Interviewer: The target is a DUF2950 domain-containing protein from Thiocapsa sp. KS1, with this sequence: MGPLVDDAIEEGYEVGDDGEGRRPYHGYYFKILTAQGPSAPGGAKPYLEGGKLADGFGLLAWPASYGNSGIMSFQVNQRGLVYQADLGEDTAAVAEAIDAYDPGEGWEPVVD

The starting binder is an antibody Fv: VH: QVQLQESGPGLVAPSQSLSITCTVSGFPLLLTLINWVRQPPGKGLEWLGMILFEGITAYNSALKSRLSISKDNSKSQVFLKMNSLHTDDTARYYCARAVREGALYWGQGTTVTVSS VL: DIVLTQSPASLSASVGETVTITCRASGNIDKYVAWYQQKQGKSPQLLVYYASNLADGVPSRFSGSGSGTQYSLKINSLQPDDFGSYYCQHTENFPYTFGGGTKLEIK

A model of the two together, with the target as the first chain:
């Protein structure tokens, strides 16, 4: 059984930390991804098992101010390869709709 | 080039705490998945845990009660803390960046000796 | 936890020989296997990821293969620089674990 990351879910990176909405960090917003989609290695699957991130975890990062604090959005899961994409002027709306680690069309690996 | 450099105390007395710093350069730490691994003298490798983001950590269950991994993205540093040291905790400690399907690029390692 | 059993634990061979090191997993790890070389006093260096992909800068005389629970690292035409210890690691699920190592010594 993989490690448990229950505290990350309970701290609610998607909920906001003081009730005022999502708080940026280094010019970016972040959310934890609790599933992976069909474009992920191994195909679609939930990461949650019994309320715990037992089968993996993901992270999505997007600019708090598209064009000002950044252009590219990023995603990564427990296997460490970071993908990037330019989600465009509607980045905030697109990122808020993403609920799974799914590096499909438009996402490219960030390599050394 | 991505580089990882560990810095630790060298010699620590039993029952005290160990703190090791991993400094990351050449890639943004914010999205970098860092693993900690140790190797006792003349022995094999033991995975200790990993961190992706504050609050997203995983630990070796045998050591979980004594381990804490944390991250300071503004300083590009990851920290390993281990409490209640025993002489068996003598080892070379590595931080390592997970890449491509979880495979690791390793730092230089730092040797910690736990002795009176 | 998935246990990785490496064999042999030690191996003596001459320059120019071909050797194979095996890694058997206690459960399916679906090619999520990495191989590392560690020379005396040095950190491990990545050789192979995802069972068969060579890491950048690794000589083509190294090759990895396998599926399911059985994996191998093959070294063709051994060079003096190849002597040291070799470790497999799985990255299928947590915790990530390592094989016990194989020490490759010059005959």

Where does it sit?

Designer: On a site formed by target strands, including F30, I32, L59 and F74, and loops, including Y25, F57 and Q78 through V82. Binder residues always carry VH or VL here, and numbering is sequential along each chain. Every structure and binding outcome is predicted, and none is measured. Each trial mutates the best design so far, the template.

Interviewer: If we introduce VH L30I/L31Y, should we expect the binder to improve?

Designer: No, expect a large decline. VH I30 loses the leucine's packing against Y25 and F30, while VH Y31 keeps F74 but trades V82 for V110. The pose shifts, and VH L33 leaves F57. The bulkier tyrosine may displace the loop, though the mutations aren't separated here.

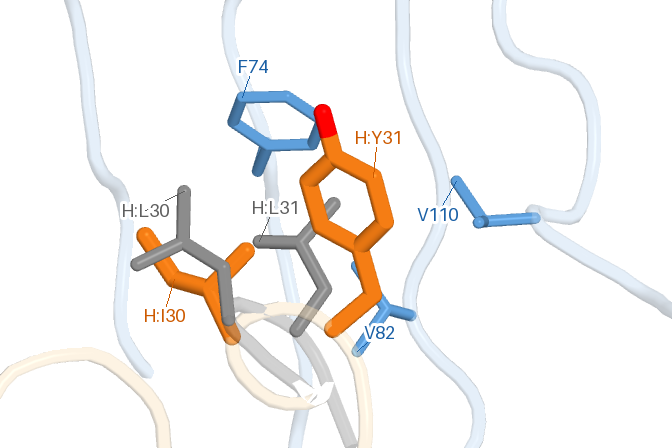
VH L30I/L31Y near target F74, V82 and V110, with the old binder laid onto the new pose, old side chains gray, new ones orange and target residues blue. These views use one predicted model apiece and draw its polar contacts as dashes; some don't hold up in repeat predictions, and the text doesn't count them.

Interviewer: Explain whether VH R97G/R100I gains or loses affinity.

Designer: It loses a great deal of predicted affinity. In the template, VH R97 forms a salt bridge with D112, and VH R100 grazes R79, L81 and V111. The variant can't be placed reliably, so contacts can't tell us which mutation matters.

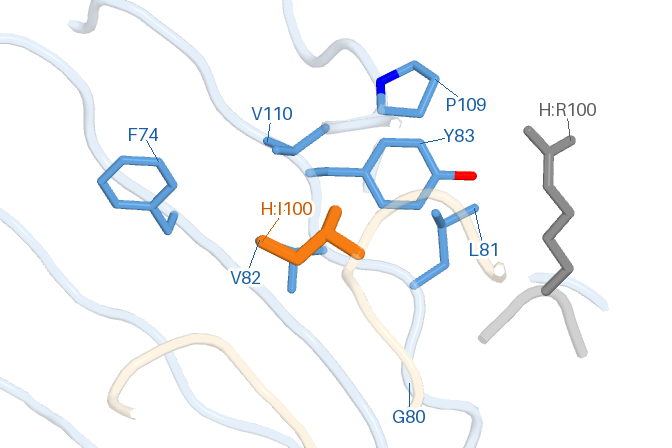
VH R100I laid onto the template's pose, near target G80, L81 and V82.

Interviewer: True or false: VL Y32F changes binding very little.

Designer: False; predicted binding improves greatly, and this becomes the template. The tyrosine rests against R79 and hydrogen-bonds to it. Phenylalanine gives up that bond but packs against P41 and G42 as well as R79. VH E101 gains contact with P41 and a backbone hydrogen bond with R79, and VH L33 also reaches R79. Removing the hydroxyl probably lets the ring settle against the proline and glycine.

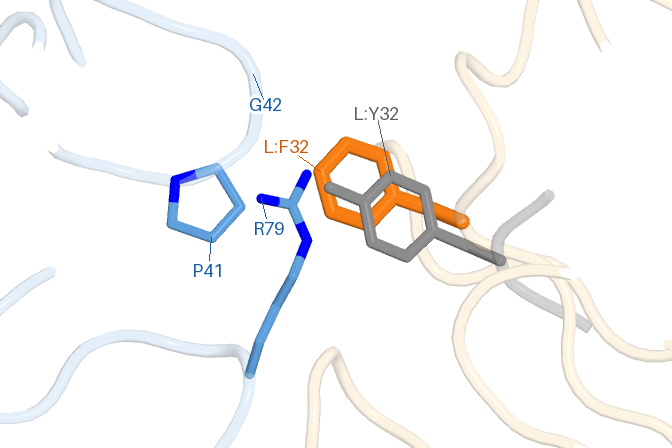
VL Y32F beside target P41, G42 and R79.

Interviewer: Should we expect an improvement from VH G55E/T57S?

Designer: No, expect a decline. VH E55 packs against A8, which glycine only brushed, while VH S57 loses threonine's faint contact with F57. Placing a charge against a nonpolar residue may cost something, but the contacts don't settle the cause.

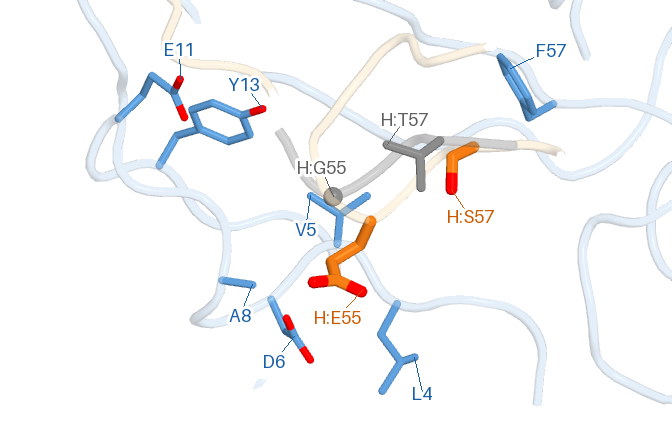
VH G55E/T57S near target L4, A8 and F57.

Interviewer: Does VH V99A with VL Y50S gain or lose affinity?

Designer: Neither; predicted affinity is conserved, and the template stays. VH V99 only skims R79, G80 and L81, and alanine still skims the first two. VL S50 drops a marginal contact with P41. Both side chains seem peripheral, and losing the VH E101 backbone bond to R79 is tolerated here.

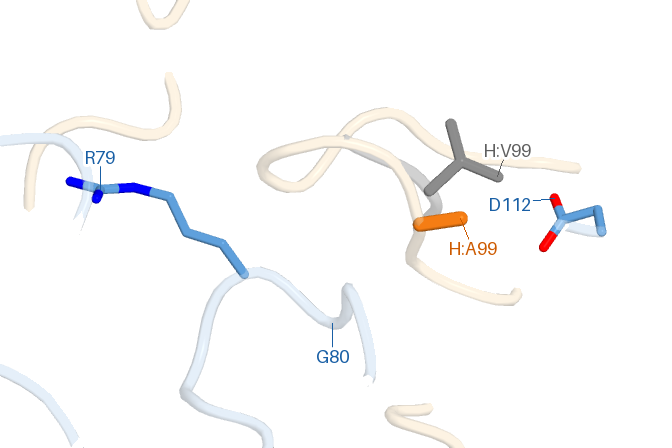
VH V99A near target R79, G80 and D112.

Interviewer: True or false: VH F53Y/T57L makes little difference.

Designer: False; modelled binding deteriorates. VH Y53 keeps F30 and L59 but loses Y13, and VH L57 stays at the fringe of F57. VL Y96 also loses its hydrogen bond to the Q78 backbone. A hydroxyl may suit this hydrophobic patch poorly, although either mutation could be responsible.

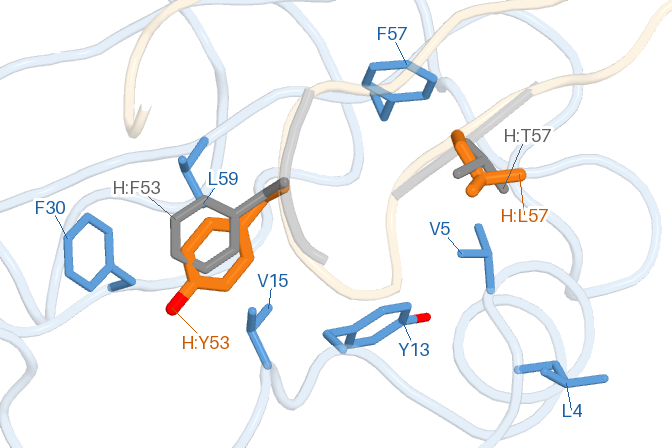
VH F53Y/T57L among target Y13, F30, F57 and L59.

Interviewer: If we introduce VH F27I, should the binder improve?

Designer: No, expect no meaningful change. Although VH F27 lies against V82 and V110 in the starting design, in this template it only brushes D112, as does isoleucine. Either hydrophobic side chain seems acceptable, and phenylalanine stays.

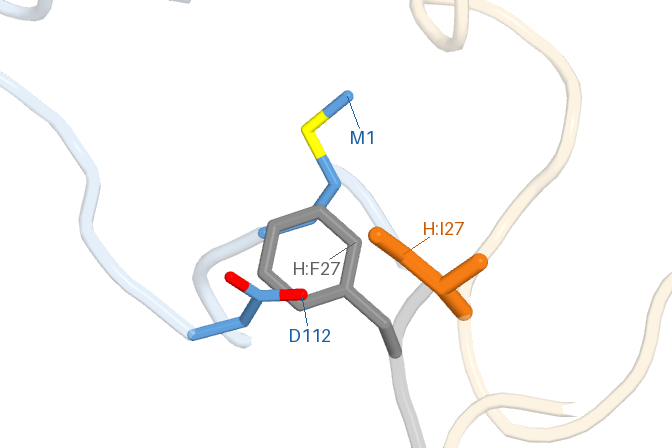
VH F27I near target M1 and D112.

Interviewer: Explain whether VH L30I/I56L gains or loses affinity.

Designer: It gains predicted affinity, and both mutations carry forward. The partners are unchanged: Y25 and F30 for VH I30, and I32 and F57 for VH L56. In the framework, VH N73 now packs against Y25, and the VH S74 backbone hydrogen-bonds to it. Moving the side-chain branches may refine the fit, though neither mutation can take sole credit.

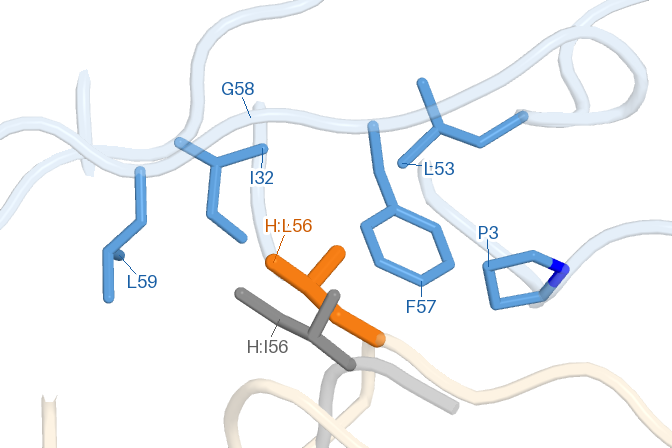
VH I56L beside target I32, F57 and L59.

Interviewer: True or false: VL D30Y/F94R leaves binding much as it is.

Designer: False; predicted binding deteriorates sharply. VL F94 lies against A54, G56, F57 and Q78. Arginine keeps only A54 of those, reaching instead to L4 and V5 and hydrogen-bonding to the L53 and A54 backbones. VL Y30 loses a faint contact with G42. The new polar bonds apparently can't replace the aromatic packing.

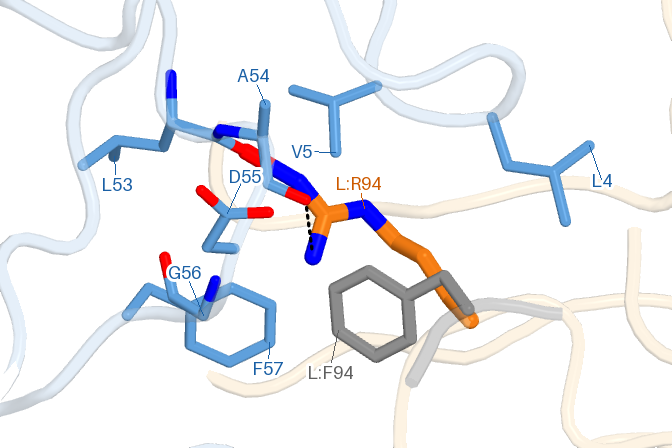
VL F94R among target L4, V5, L53, A54 and F57.

Interviewer: Would you expect VH L31S/L52Q to improve the binder?

Designer: No, expect a steep decline. VH L31 covers F74 and V82, and VH L52 covers F57, L59 and V76. The variant has no dependable pose, but polar side chains are plausibly poor partners for such a greasy surface.

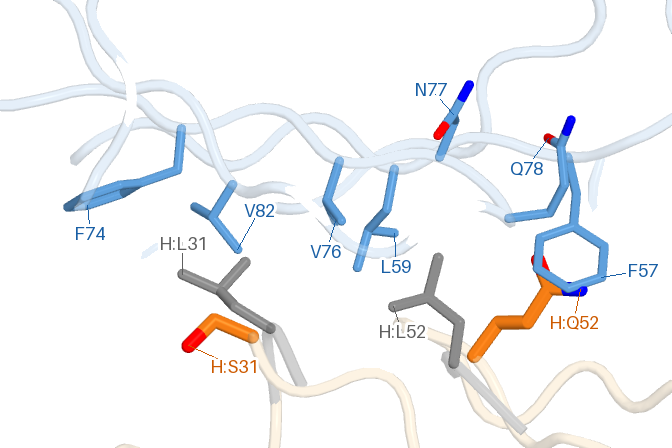
VH L31S/L52Q laid onto the template's pose, near target F57, L59, F74, V76 and V82.

Interviewer: Does VH E101G gain or lose affinity?

Designer: It loses affinity in the prediction. Glutamate packs against P41 and makes a backbone bond with R79, whereas glycine merely grazes R79. VH R100 picks up L81, apparently without compensating. Glycine removes the packing surface and may also loosen the loop.

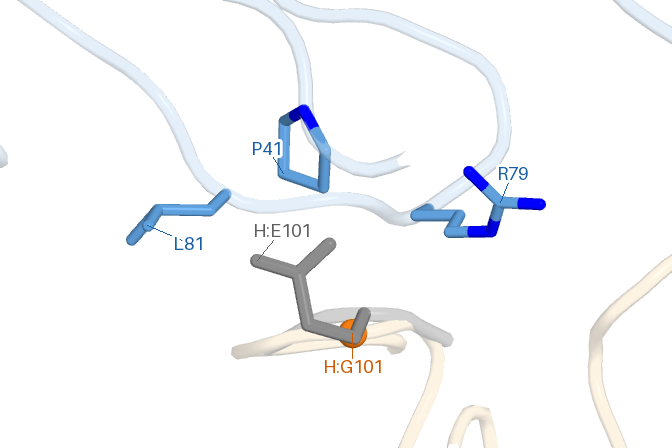
VH E101G near target P41, R79 and L81.

Interviewer: True or false: VH F53W changes binding very little.

Designer: True, as modelled, so the template stands. Tryptophan meets F30 and L59 just as phenylalanine does, though the VH S74 bond to Y25 disappears. The patch seems to accept a larger ring without rewarding it.

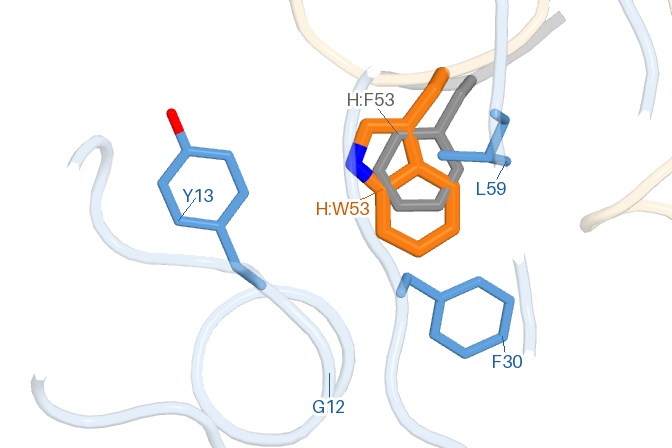
VH F53W beside target Y13, F30 and L59.

Interviewer: If we introduce VH F27D/L33Q, should we expect improvement?

Designer: No, expect a decline. In this template VH F27 rests on V82 and V110, and aspartate loses both. VH Q33 exchanges leucine's packing against F57, Q78, R79 and G80 for a hydrogen bond to the Q78 backbone. The framework also lets go of Y25. Lost nonpolar contact probably outweighs the gains elsewhere.

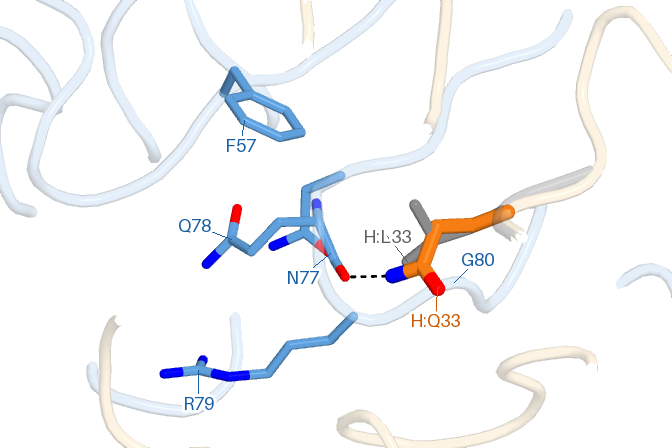
VH L33Q near target F57, Q78, R79 and G80.

Interviewer: Explain whether VL E92Y/F94H gains or loses affinity.

Designer: It loses computed affinity. VL Y92 preserves the hydrogen bond to R79, which comes from the binder's backbone. VL H94 keeps Q78 but loses A54, G56 and F57. That suggests the smaller, more polar ring covers this loop less well, though the tyrosine could contribute.

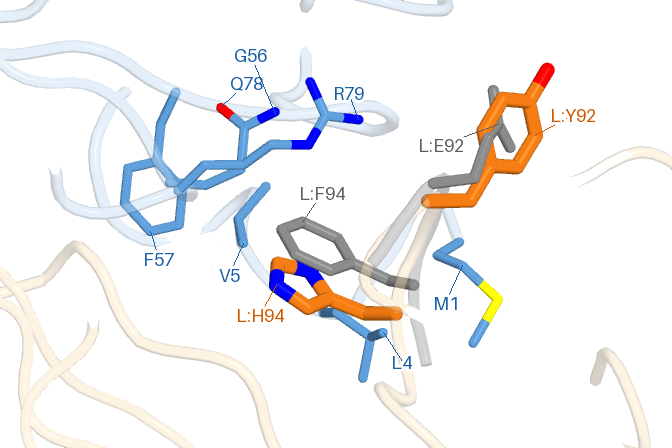
VL E92Y/F94H near target G56, F57, Q78 and R79.

Interviewer: True or false: VH L33G/L56F has little effect on binding.

Designer: False; predicted binding is far weaker. VH G33 retains only a trace of contact with G80, while VH F56 adds Y13 to I32 and F57. The pose shifts, and VH I30 comes off Y25 and F30. A cavity at one position and extra bulk at the other may tilt the binder.

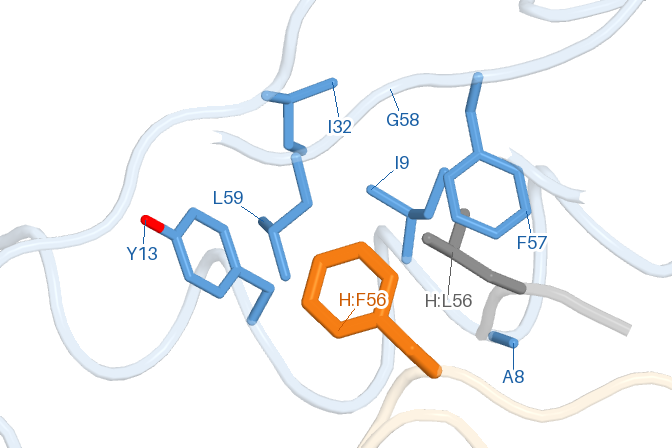
VH L56F among target Y13, I32 and F57.

Interviewer: Should we expect VH L33V/G55D to improve the binder?

Designer: Yes, improvement is expected, and this becomes the template. Valine keeps Q78 and G80 but releases F57 and R79, while VH D55, like the glycine, has no lasting contact. VH M50 gains Q78 and VH F53 gains I32, although VH L31 loses V82 and the framework leaves Y25. A compact valine might let its neighbours sit closer, but these mixed changes don't fully explain the gain.

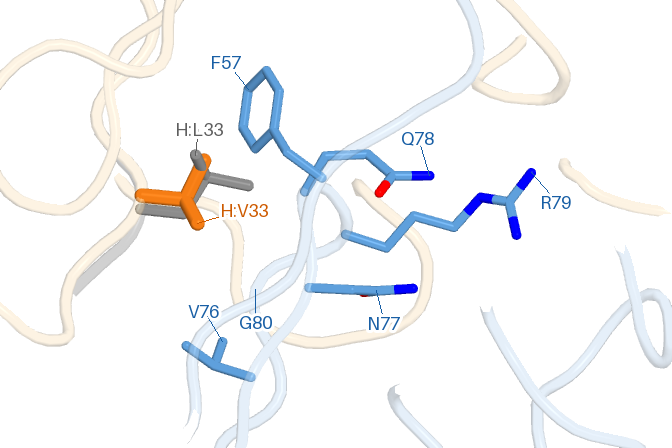
VH L33V near target F57, Q78 and G80.

Interviewer: Does VH M50R with VL T91D gain or lose affinity?

Designer: It loses predicted affinity. Arginine keeps methionine's contacts with F57 and Q78, and VL D91 adds a salt bridge to R79. However, VL F94 loses G56 and F57, and VH E101 loses its R79 backbone bond. Burying new charges may cost more than the bridge returns.

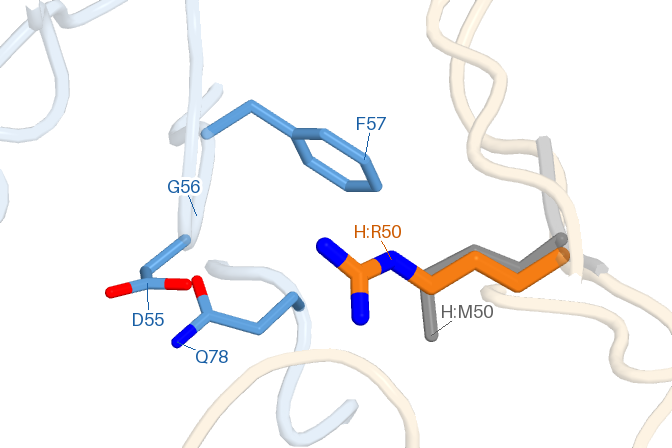
VH M50R beside target D55, F57 and Q78.

Interviewer: True or false: VH R97A changes binding very little.

Designer: True, by prediction, and the template stays. The D112 salt bridge disappears and the loop's contacts rearrange: VH E101 and VH G102 lose their backbone bonds with R79, while VH V99 gains one with V82 and VL T91 adds a hydrogen bond to R79. The bridge seems dispensable, perhaps because these exchanges balance out.

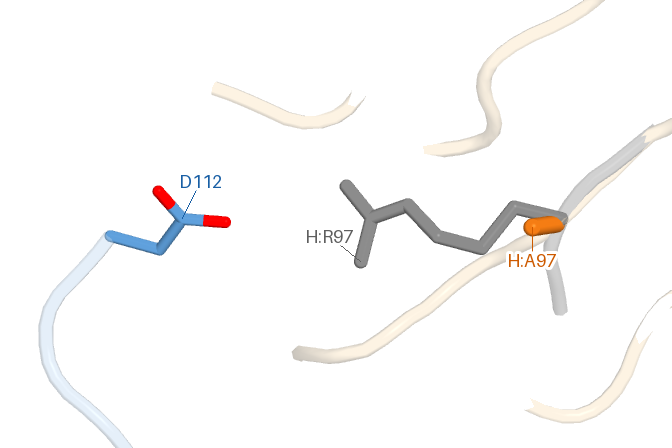
VH R97A near target D112.

Interviewer: Which design comes out best overall?

Designer: The one carrying VH L30I/L33V/G55D/I56L and VL Y32F, predicted to bind far better than the start, with a confidently modelled interface: VH: QVQLQESGPGLVAPSQSLSITCTVSGFPLILTVINWVRQPPGKGLEWLGMILFEDLTAYNSALKSRLSISKDNSKSQVFLKMNSLHTDDTARYYCARAVREGALYWGQGTTVTVSS VL: DIVLTQSPASLSASVGETVTITCRASGNIDKFVAWYQQKQGKSPQLLVYYASNLADGVPSRFSGSGSGTQYSLKINSLQPDDFGSYYCQHTENFPYTFGGGTKLEIK

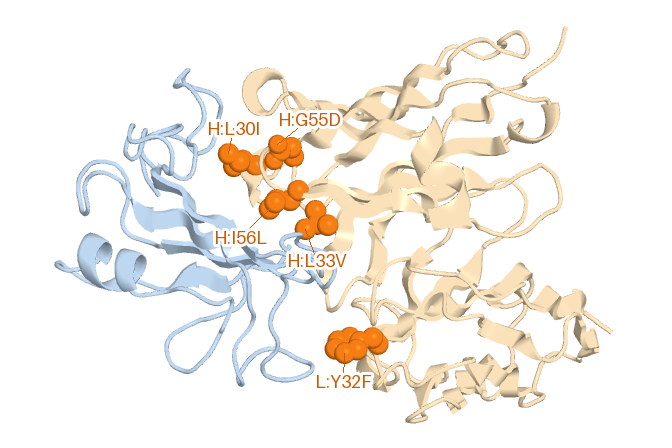
The final complex, with the target pale blue, the binder pale orange and side chains that differ from the start as orange spheres.

Interviewer: So what does this target want from a binder?

Designer: The predictions favor closely fitted hydrophobic side chains across its strands and around F57. That means aliphatic residues at VH 30, VH 31, VH 52 and VH 56, and phenylalanine or tryptophan at VH 53 against F30 and L59. They favor a compact nonpolar residue at VH 33 beside Q78 and G80, and phenylalanine at VL 94 over G56 and F57. The clearest single gain is phenylalanine at VL 32, against P41, G42 and R79. In the best design, backbone hydrogen bonds from both CDR3 loops also hold R79, and VH 101 does better as glutamate than glycine.

The predictions disfavor polar or charged replacements at the hydrophobic contacts, and glycine where a side chain provides packing, though much of that evidence comes from paired mutations. They also argue against giving up good packing to gain a hydrogen bond or salt bridge.